# Changing a nanobody against an N-acetyltransferase domain-containing protein

The target is an N-acetyltransferase domain-containing protein from the Bacteroidota/Chlorobiota group: MENNYKVTNNETNQRFEIAIENEIAYLEYRWYKGDLALMHTLVPTEFKRRGIASSLVKFALEYAKEKQLKIIVYCPFVGKYLKNHTEYSFLIDREYTG

The starting nanobody, numbered sequentially along its chain: QVQLQESGGGTVQPGGSLKLSCSAAPELTSRNFPLGWFRQAPGQEREFVAGILWRVGSTYYADSVKGRFTISRDNAMNAVYLQMNSVKAEDTAVYYCAAAFFGDLATNKWDDIYWGQGTQVTVSS

Structure prediction before any mutation:
Amino acid sequence: MENNYKVTNNETNQRFEIAIENEIAYLEYRWYKGDLALMHTLVPTEFKRRGIASSLVKFALEYAKEKQLKIIVYCPFVGKYLKNHTEYSFLIDREYTG
Amino acid sequence: QVQLQESGGGTVQPGGSLKLSCSAAPELTSRNFPLGWFRQAPGQEREFVAGILWRVGSTYYADSVKGRFTISRDNAMNAVYLQMNSVKAEDTAVYYCAAAFFGDLATNKWDDIYWGQGTQVTVSS
Repeated sequence: MENNYKVTNNETNQRFEIAIENEIAYLEYRWYKGDLALMHTLVPTEFKRRGIASSLVKFALEYAKEKQLKIIVYCPFVGKYLKNHTEYSFLIDREYTG
Repeated sequence: QVQLQESGGGTVQPGGSLKLSCSAAPELTSRNFPLGWFRQAPGQEREFVAGILWRVGSTYYADSVKGRFTISRDNAMNAVYLQMNSVKAEDTAVYYCAAAFFGDLATNKWDDIYWGQGTQVTVSS
């Protein structure tokens, strides 16, 4: 079953967010040398394993594609997501992948 | 050489309008770099006026100009604009176009800044 979570871009706190009841799941980002650096994913414990983290990552990757950005992957979950979704590999900034 | 070229400065009456332009080298518009405007009045430190993140288009304003000035960009011209409306005497300054390879507009952090030569704006009766 596909979960349709609404993702918002909190530019003030530099986070892609999903609000769930009284909690917020997020993917934190920073701007580094003009790239979208994907730093940290947090999903509250009671809401894990519902596809929320994957929804945040997909939104971030589609955002980067739409805005013609490159990404830097610091978040381990984003790295894992990309291994199973190689259609987004072109977004990775090769200068920072070592 | 990385270059920024300002134009559009001049004298304007209080309450009037003026539009500044800045032509940016392609290297400065190739990624989501912060571009924008600072100003410096005599005897004062250079202060932030407005900024834009090139790719995403997010804009940021100093409180003193919010609601009166508008920053925008033109992708085709590699240009950044500052529309100055309802100008006040306190807006008199040299306005500098600026770009940074390292910066975070959300926290107003500009590092490794490239400056234009500046253009004078004078608000007088």

Every structure and binding effect here is a computer prediction, and none has been measured.

## Arg31 to Lys, Phe101 to Arg

Which is predicted to bind more tightly, this mutant or the starting nanobody? The mutant, which becomes the working design.

In CDR1, Lys31 still rests on the target's Gly34 and pairs with its Asp35 and Asp93, though the salt bridge to Glu95 is gone. CDR3's Arg101 only grazes the target, as Phe did. The binder's Arg55 gains a hydrogen bond to the target's Gln68 backbone, but neither change can be credited alone.

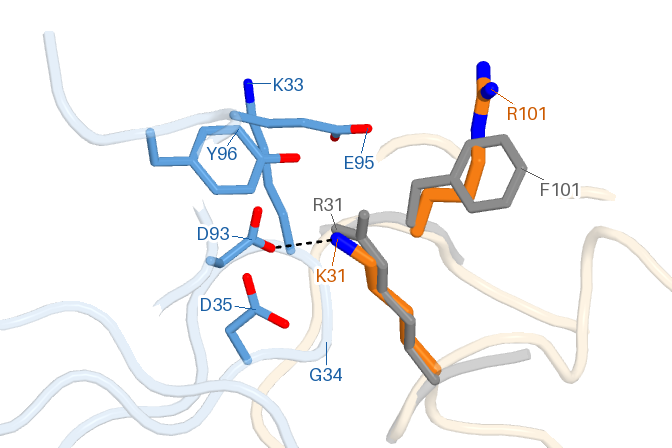
Arg31 to Lys and Phe101 to Arg near target Lys33, Gly34, Asp35 and Asp93, with old side chains gray, new ones orange and target residues blue. Throughout, dashed lines are the polar contacts of just the one model drawn; a bond that most other predictions lack is treated as absent in the text.

## Arg55 to Trp, Val56 to Thr

Is predicted binding worse or better with these CDR2 changes? Much worse.

The mutant has no reliable placement on the target. Val56 sat against the target's Trp31, Tyr63, Lys67 and Leu69, a largely greasy patch that may suit polar Thr poorly. Trp55 also replaces the side chain that bonded to Gln68.

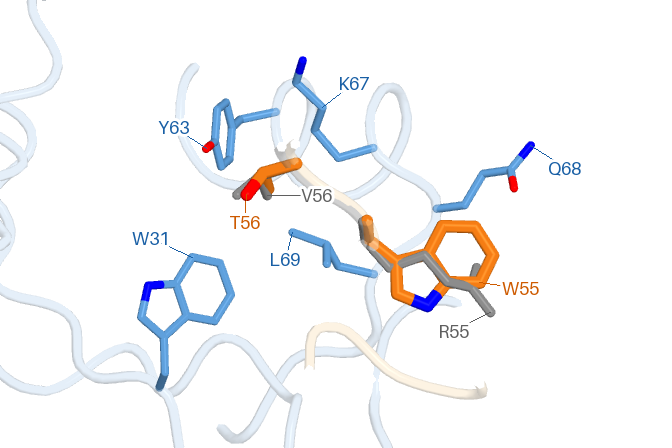
Arg55 to Trp and Val56 to Thr, overlaid on the earlier pose near target Trp31, Gln68 and Leu69.

## Val56 to Trp, Arg101 to Thr, Ala106 to Arg

How is this mutant expected to bind? Far more weakly than the working design.

Its position is uncertain. Arg101 and Ala106 were at the fringe of the interface, so one suspect is Trp56, perhaps too bulky for valine's place.

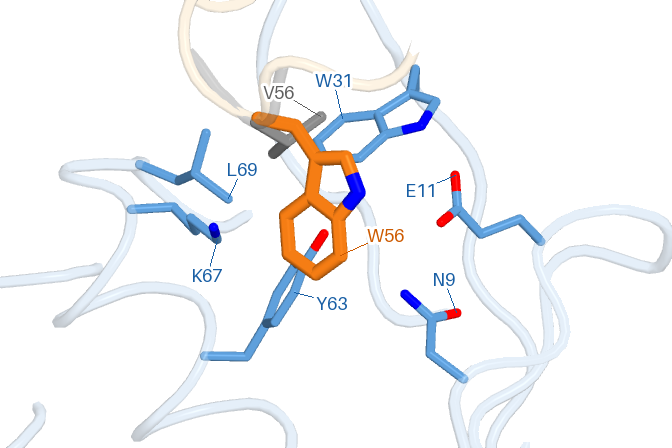
Val56 to Trp, overlaid on the earlier pose near target Trp31, Tyr63 and Leu69.

## Lys31 to Asn

Which should bind more tightly, the Asn31 mutant or the working design? The working design, by a wide predicted margin.

This change alone leaves no convincing complex. Short, neutral Asn cannot form salt bridges with the target's Asp35 and Asp93, suggesting that the binder needs a long, positive side chain here.

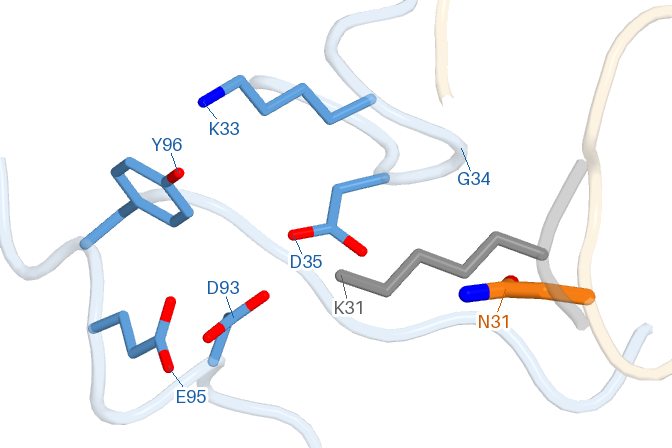
Lys31 to Asn near target Gly34, Asp35 and Asp93.

## Phe102 to Asp

Does Asp102 make modelled binding worse or better? Much better, and it joins the working design.

Phe102, in CDR3, simply lay against the target's Lys33. Asp keeps that contact and adds a hydrogen bond to the lysine's backbone, which a phenyl ring cannot make. Its negative charge may also suit the neighboring positive one.

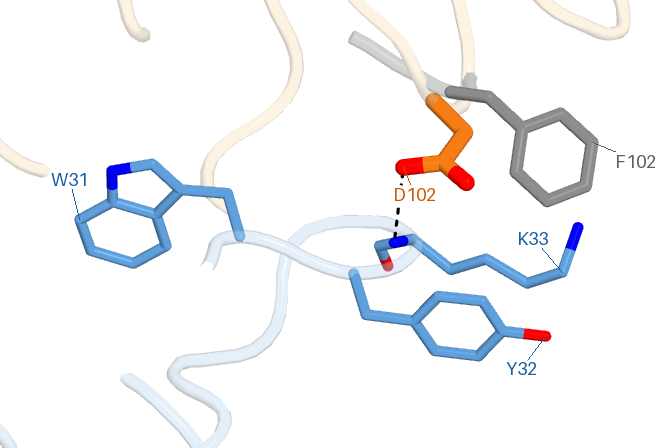
Phe102 to Asp beside target Trp31, Tyr32 and Lys33.

## Asn32 to Gln, Arg55 to Leu, Arg101 to Lys

How does this mutant compare with the working design? It is predicted to bind far more weakly.

No dependable arrangement emerges. The binder's Asn32 nestled against the target's Trp31, Gly34 and Leu69, bonding backbone to backbone with Gly34. Longer Gln might disturb that fit, though the other changes could contribute.

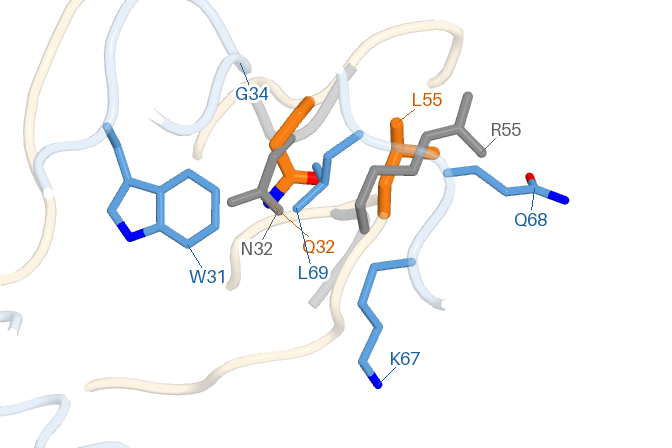
Asn32 to Gln and Arg55 to Leu near target Trp31, Gly34 and Leu69.

## Leu105 to Tyr

Which has the tighter predicted binding, the Tyr105 mutant or the working design? The working design.

Leu105, in CDR3, had no lasting contact. Tyr reaches the target's Trp31, but the binder's Asp102 loses its hydrogen bond to the Lys33 backbone. The new packing seems a poor trade.

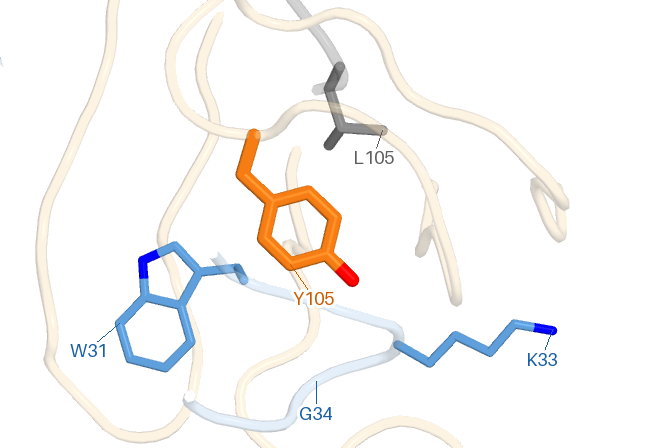
Leu105 to Tyr near target Trp31 and Lys33, with the old binder overlaid on the new pose.

## Asn32 to Ser, Phe33 to Asp, Asp102 to Ser

Is binding expected to be worse or better with these changes? Far worse.

The nanobody cannot be placed with confidence. All the replaced residues touched the target's Lys33 or Gly34, so lost packing from Asn32 or Phe33, or the loss of Asp102's carboxylate, could be responsible.

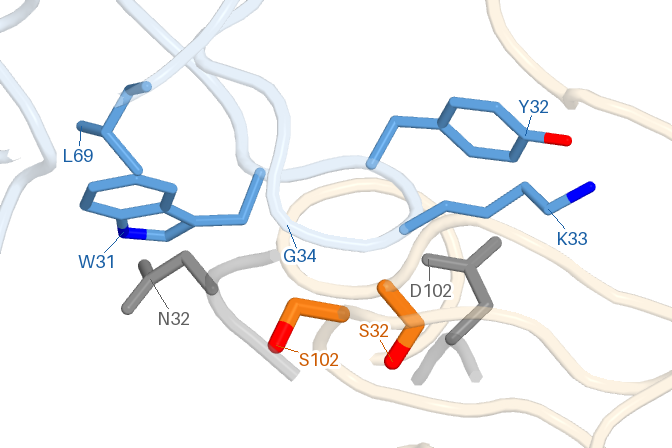
Asn32 to Ser and Asp102 to Ser around target Trp31, Lys33 and Gly34.

## Lys31 to His, Phe33 to Leu, Arg101 to Trp

How does this mutant fare? Its modelled binding is much weaker than the working design's.

The binding geometry is unresolved. Mostly uncharged His is probably a poor partner for the target's Asp35 and Asp93, echoing Asn31, although Leu33 and Trp101 may share the blame.

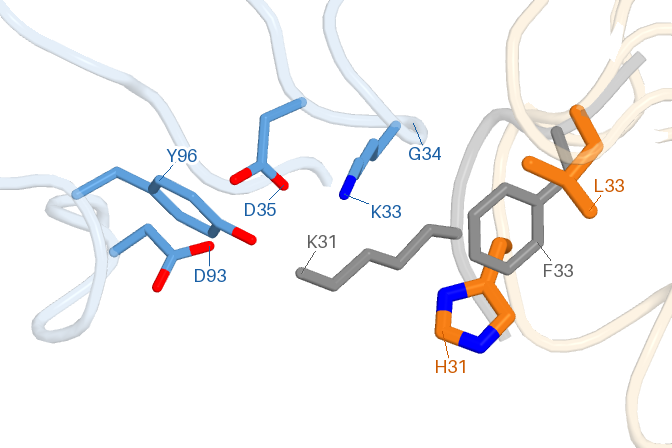
Lys31 to His and Phe33 to Leu near target Gly34, Asp35 and Asp93.

## Arg55 to Asp, Arg101 to Gln, Asp102 to Leu

Which is expected to hold the target more tightly, this mutant or the working design? The working design, by far.

The mutant finds no trustworthy pose. Leu102's side chain cannot hydrogen bond to the target's Lys33, and Asp55 would bring charge near its oily Leu69. Either might hurt.

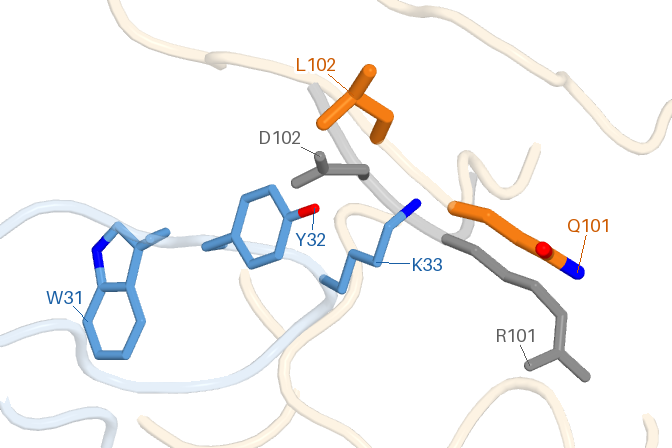
Asp102 to Leu and Arg101 to Gln, overlaid on the earlier pose near target Trp31, Tyr32 and Lys33.

## Arg55 to Leu, Leu105 to Tyr, Trp110 to Phe

Is predicted binding worse or better here? Better, and all three changes carry forward.

Leu55 gives up the hydrogen bond to the target's Gln68 but still leans on Leu69, a natural hydrophobic partner. Neither Tyr105 nor Phe110 touches the target consistently, so the contacts do not explain the gain. Tyr105 was unfavorable alone, and Leu55 appeared in an earlier setback, so the combination evidently matters.

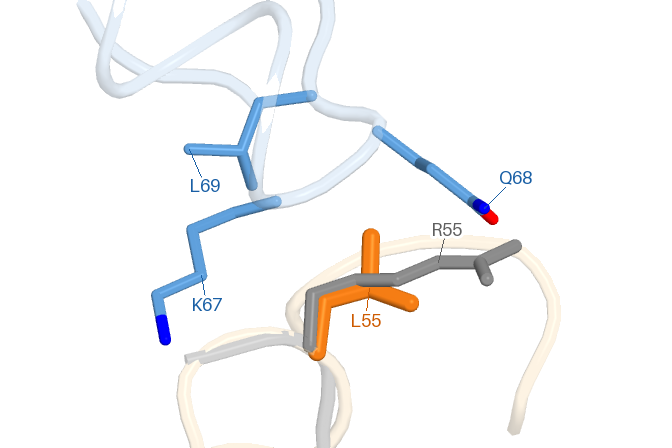
Arg55 to Leu beside target Lys67, Gln68 and Leu69.

## Asn32 to Asp, Tyr105 to Phe, Ala106 to Thr

How should this mutant bind relative to the working design? More weakly, the prediction says.

Asp32 keeps the backbone bond to the target's Gly34 but no longer packs against it, and it puts a charge beside Trp31 and Leu69. That is a plausible cause, since Phe105 remains out of steady contact and Thr106 meets the target's Gln14 as Ala did.

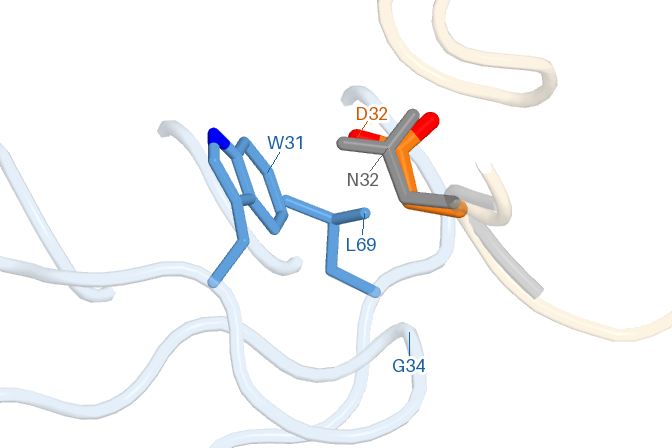
Asn32 to Asp among target Trp31, Gly34 and Leu69.

## Phe33 to Glu, Arg101 to Glu

Which is modelled as the tighter binder, this mutant or the working design? The working design, by a long way.

The mutant has no credible docking position. Acids near the target's Lys33 might look attractive, but Glu33 sacrifices the ring that covered Lys33 and Gly34. The added negative charge may also repel the target's nearby aspartates.

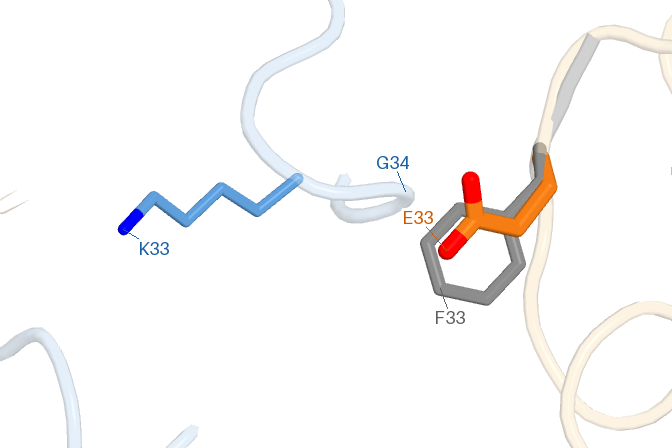
Phe33 to Glu, overlaid on the earlier pose beside target Lys33 and Gly34.

## Tyr60 to Leu, Asp102 to Glu, Gly103 to Asn

Do these changes make computed binding worse or better? Much worse.

The complex is poorly defined. Glu102 keeps the charge but may be too long for the bond to the target's Lys33 backbone. Tyr60 and Gly103 only brushed the target, though either could help shape the binder's loops.

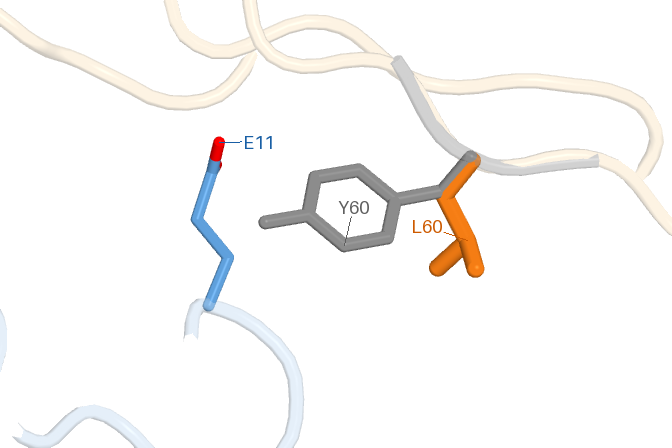
Tyr60 to Leu, overlaid on the earlier pose near target Glu11.

## Val56 to Phe, Ser58 to Tyr, Gly103 to Arg

What binding is predicted for this mutant? Far weaker than the working design's.

Every change adds bulk, and no reliable pose remains. Phe56 may crowd the patch around the target's Trp31 and Tyr63, while Tyr58 replaces the small serine that hydrogen bonded to its Glu11.

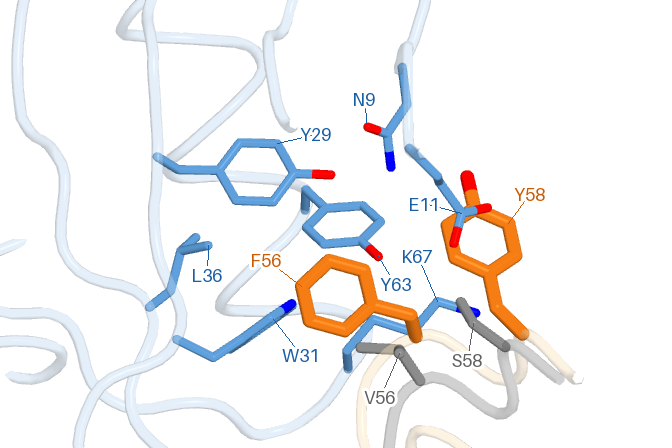
Val56 to Phe and Ser58 to Tyr, overlaid on the earlier pose near target Glu11, Trp31 and Tyr63.

## Lys31 to Thr, Phe33 to Tyr, Arg101 to Lys

Which is predicted to bind more tightly, this mutant or the working design? The working design, by a large margin.

Thr31 hydrogen bonds to the target's Gly34 backbone, but the salt bridges to Asp35 and Asp93 disappear, as does the binder's Asn32 backbone bond. Tyr33 and Lys101 keep their predecessors' contacts, which again points toward position 31.

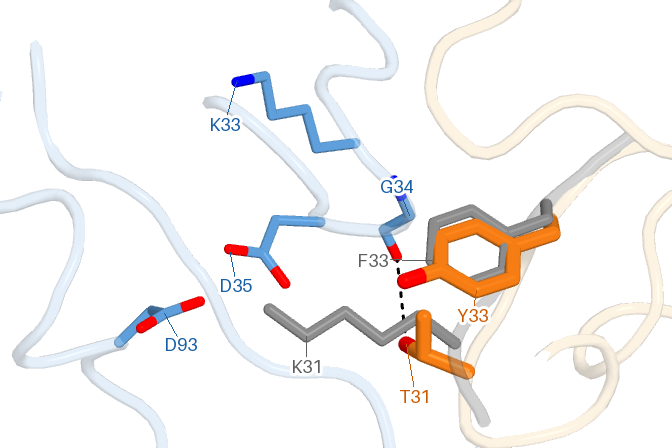
Lys31 to Thr and Phe33 to Tyr near target Gly34, Asp35 and Asp93.

## The overall best design

The best design carries Lys31, Leu55, Arg101, Asp102, Tyr105 and Phe110. It has a confidently modelled interface and is predicted to bind far better than the starting nanobody.

Its sequence: QVQLQESGGGTVQPGGSLKLSCSAAPELTSKNFPLGWFRQAPGQEREFVAGILWLVGSTYYADSVKGRFTISRDNAMNAVYLQMNSVKAEDTAVYYCAAARDGDYATNKFDDIYWGQGTQVTVSS

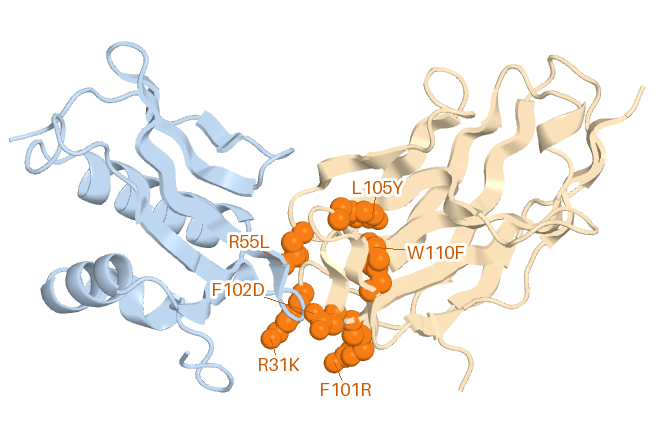
The final complex, with the target pale blue, the binder pale orange and changed side chains as orange spheres.

## What this target wants from a binder

The predictions favor a long, positive side chain at binder position 31, facing the target's Asp35 and Asp93, and Asp at 102, bonding to its Lys33 backbone. Single changes support both.

Less directly, they favor Asn32 and Phe33 against the target's Gly34 loop, and modest hydrophobic side chains in CDR2: Leu53 on the target's Trp31, Leu55 on Leu69, and Val56 among Trp31, Tyr63, Lys67 and Leu69. The binder's Ser58 and Asp104 add hydrogen bonds to the target's Glu11 and Gln14.

The predictions argue against a neutral residue at 31, and against new packing that costs Asp102 its hydrogen bond. Bulky rings at 56 and acids at 32 or 33 also look risky, though these appear only alongside other changes.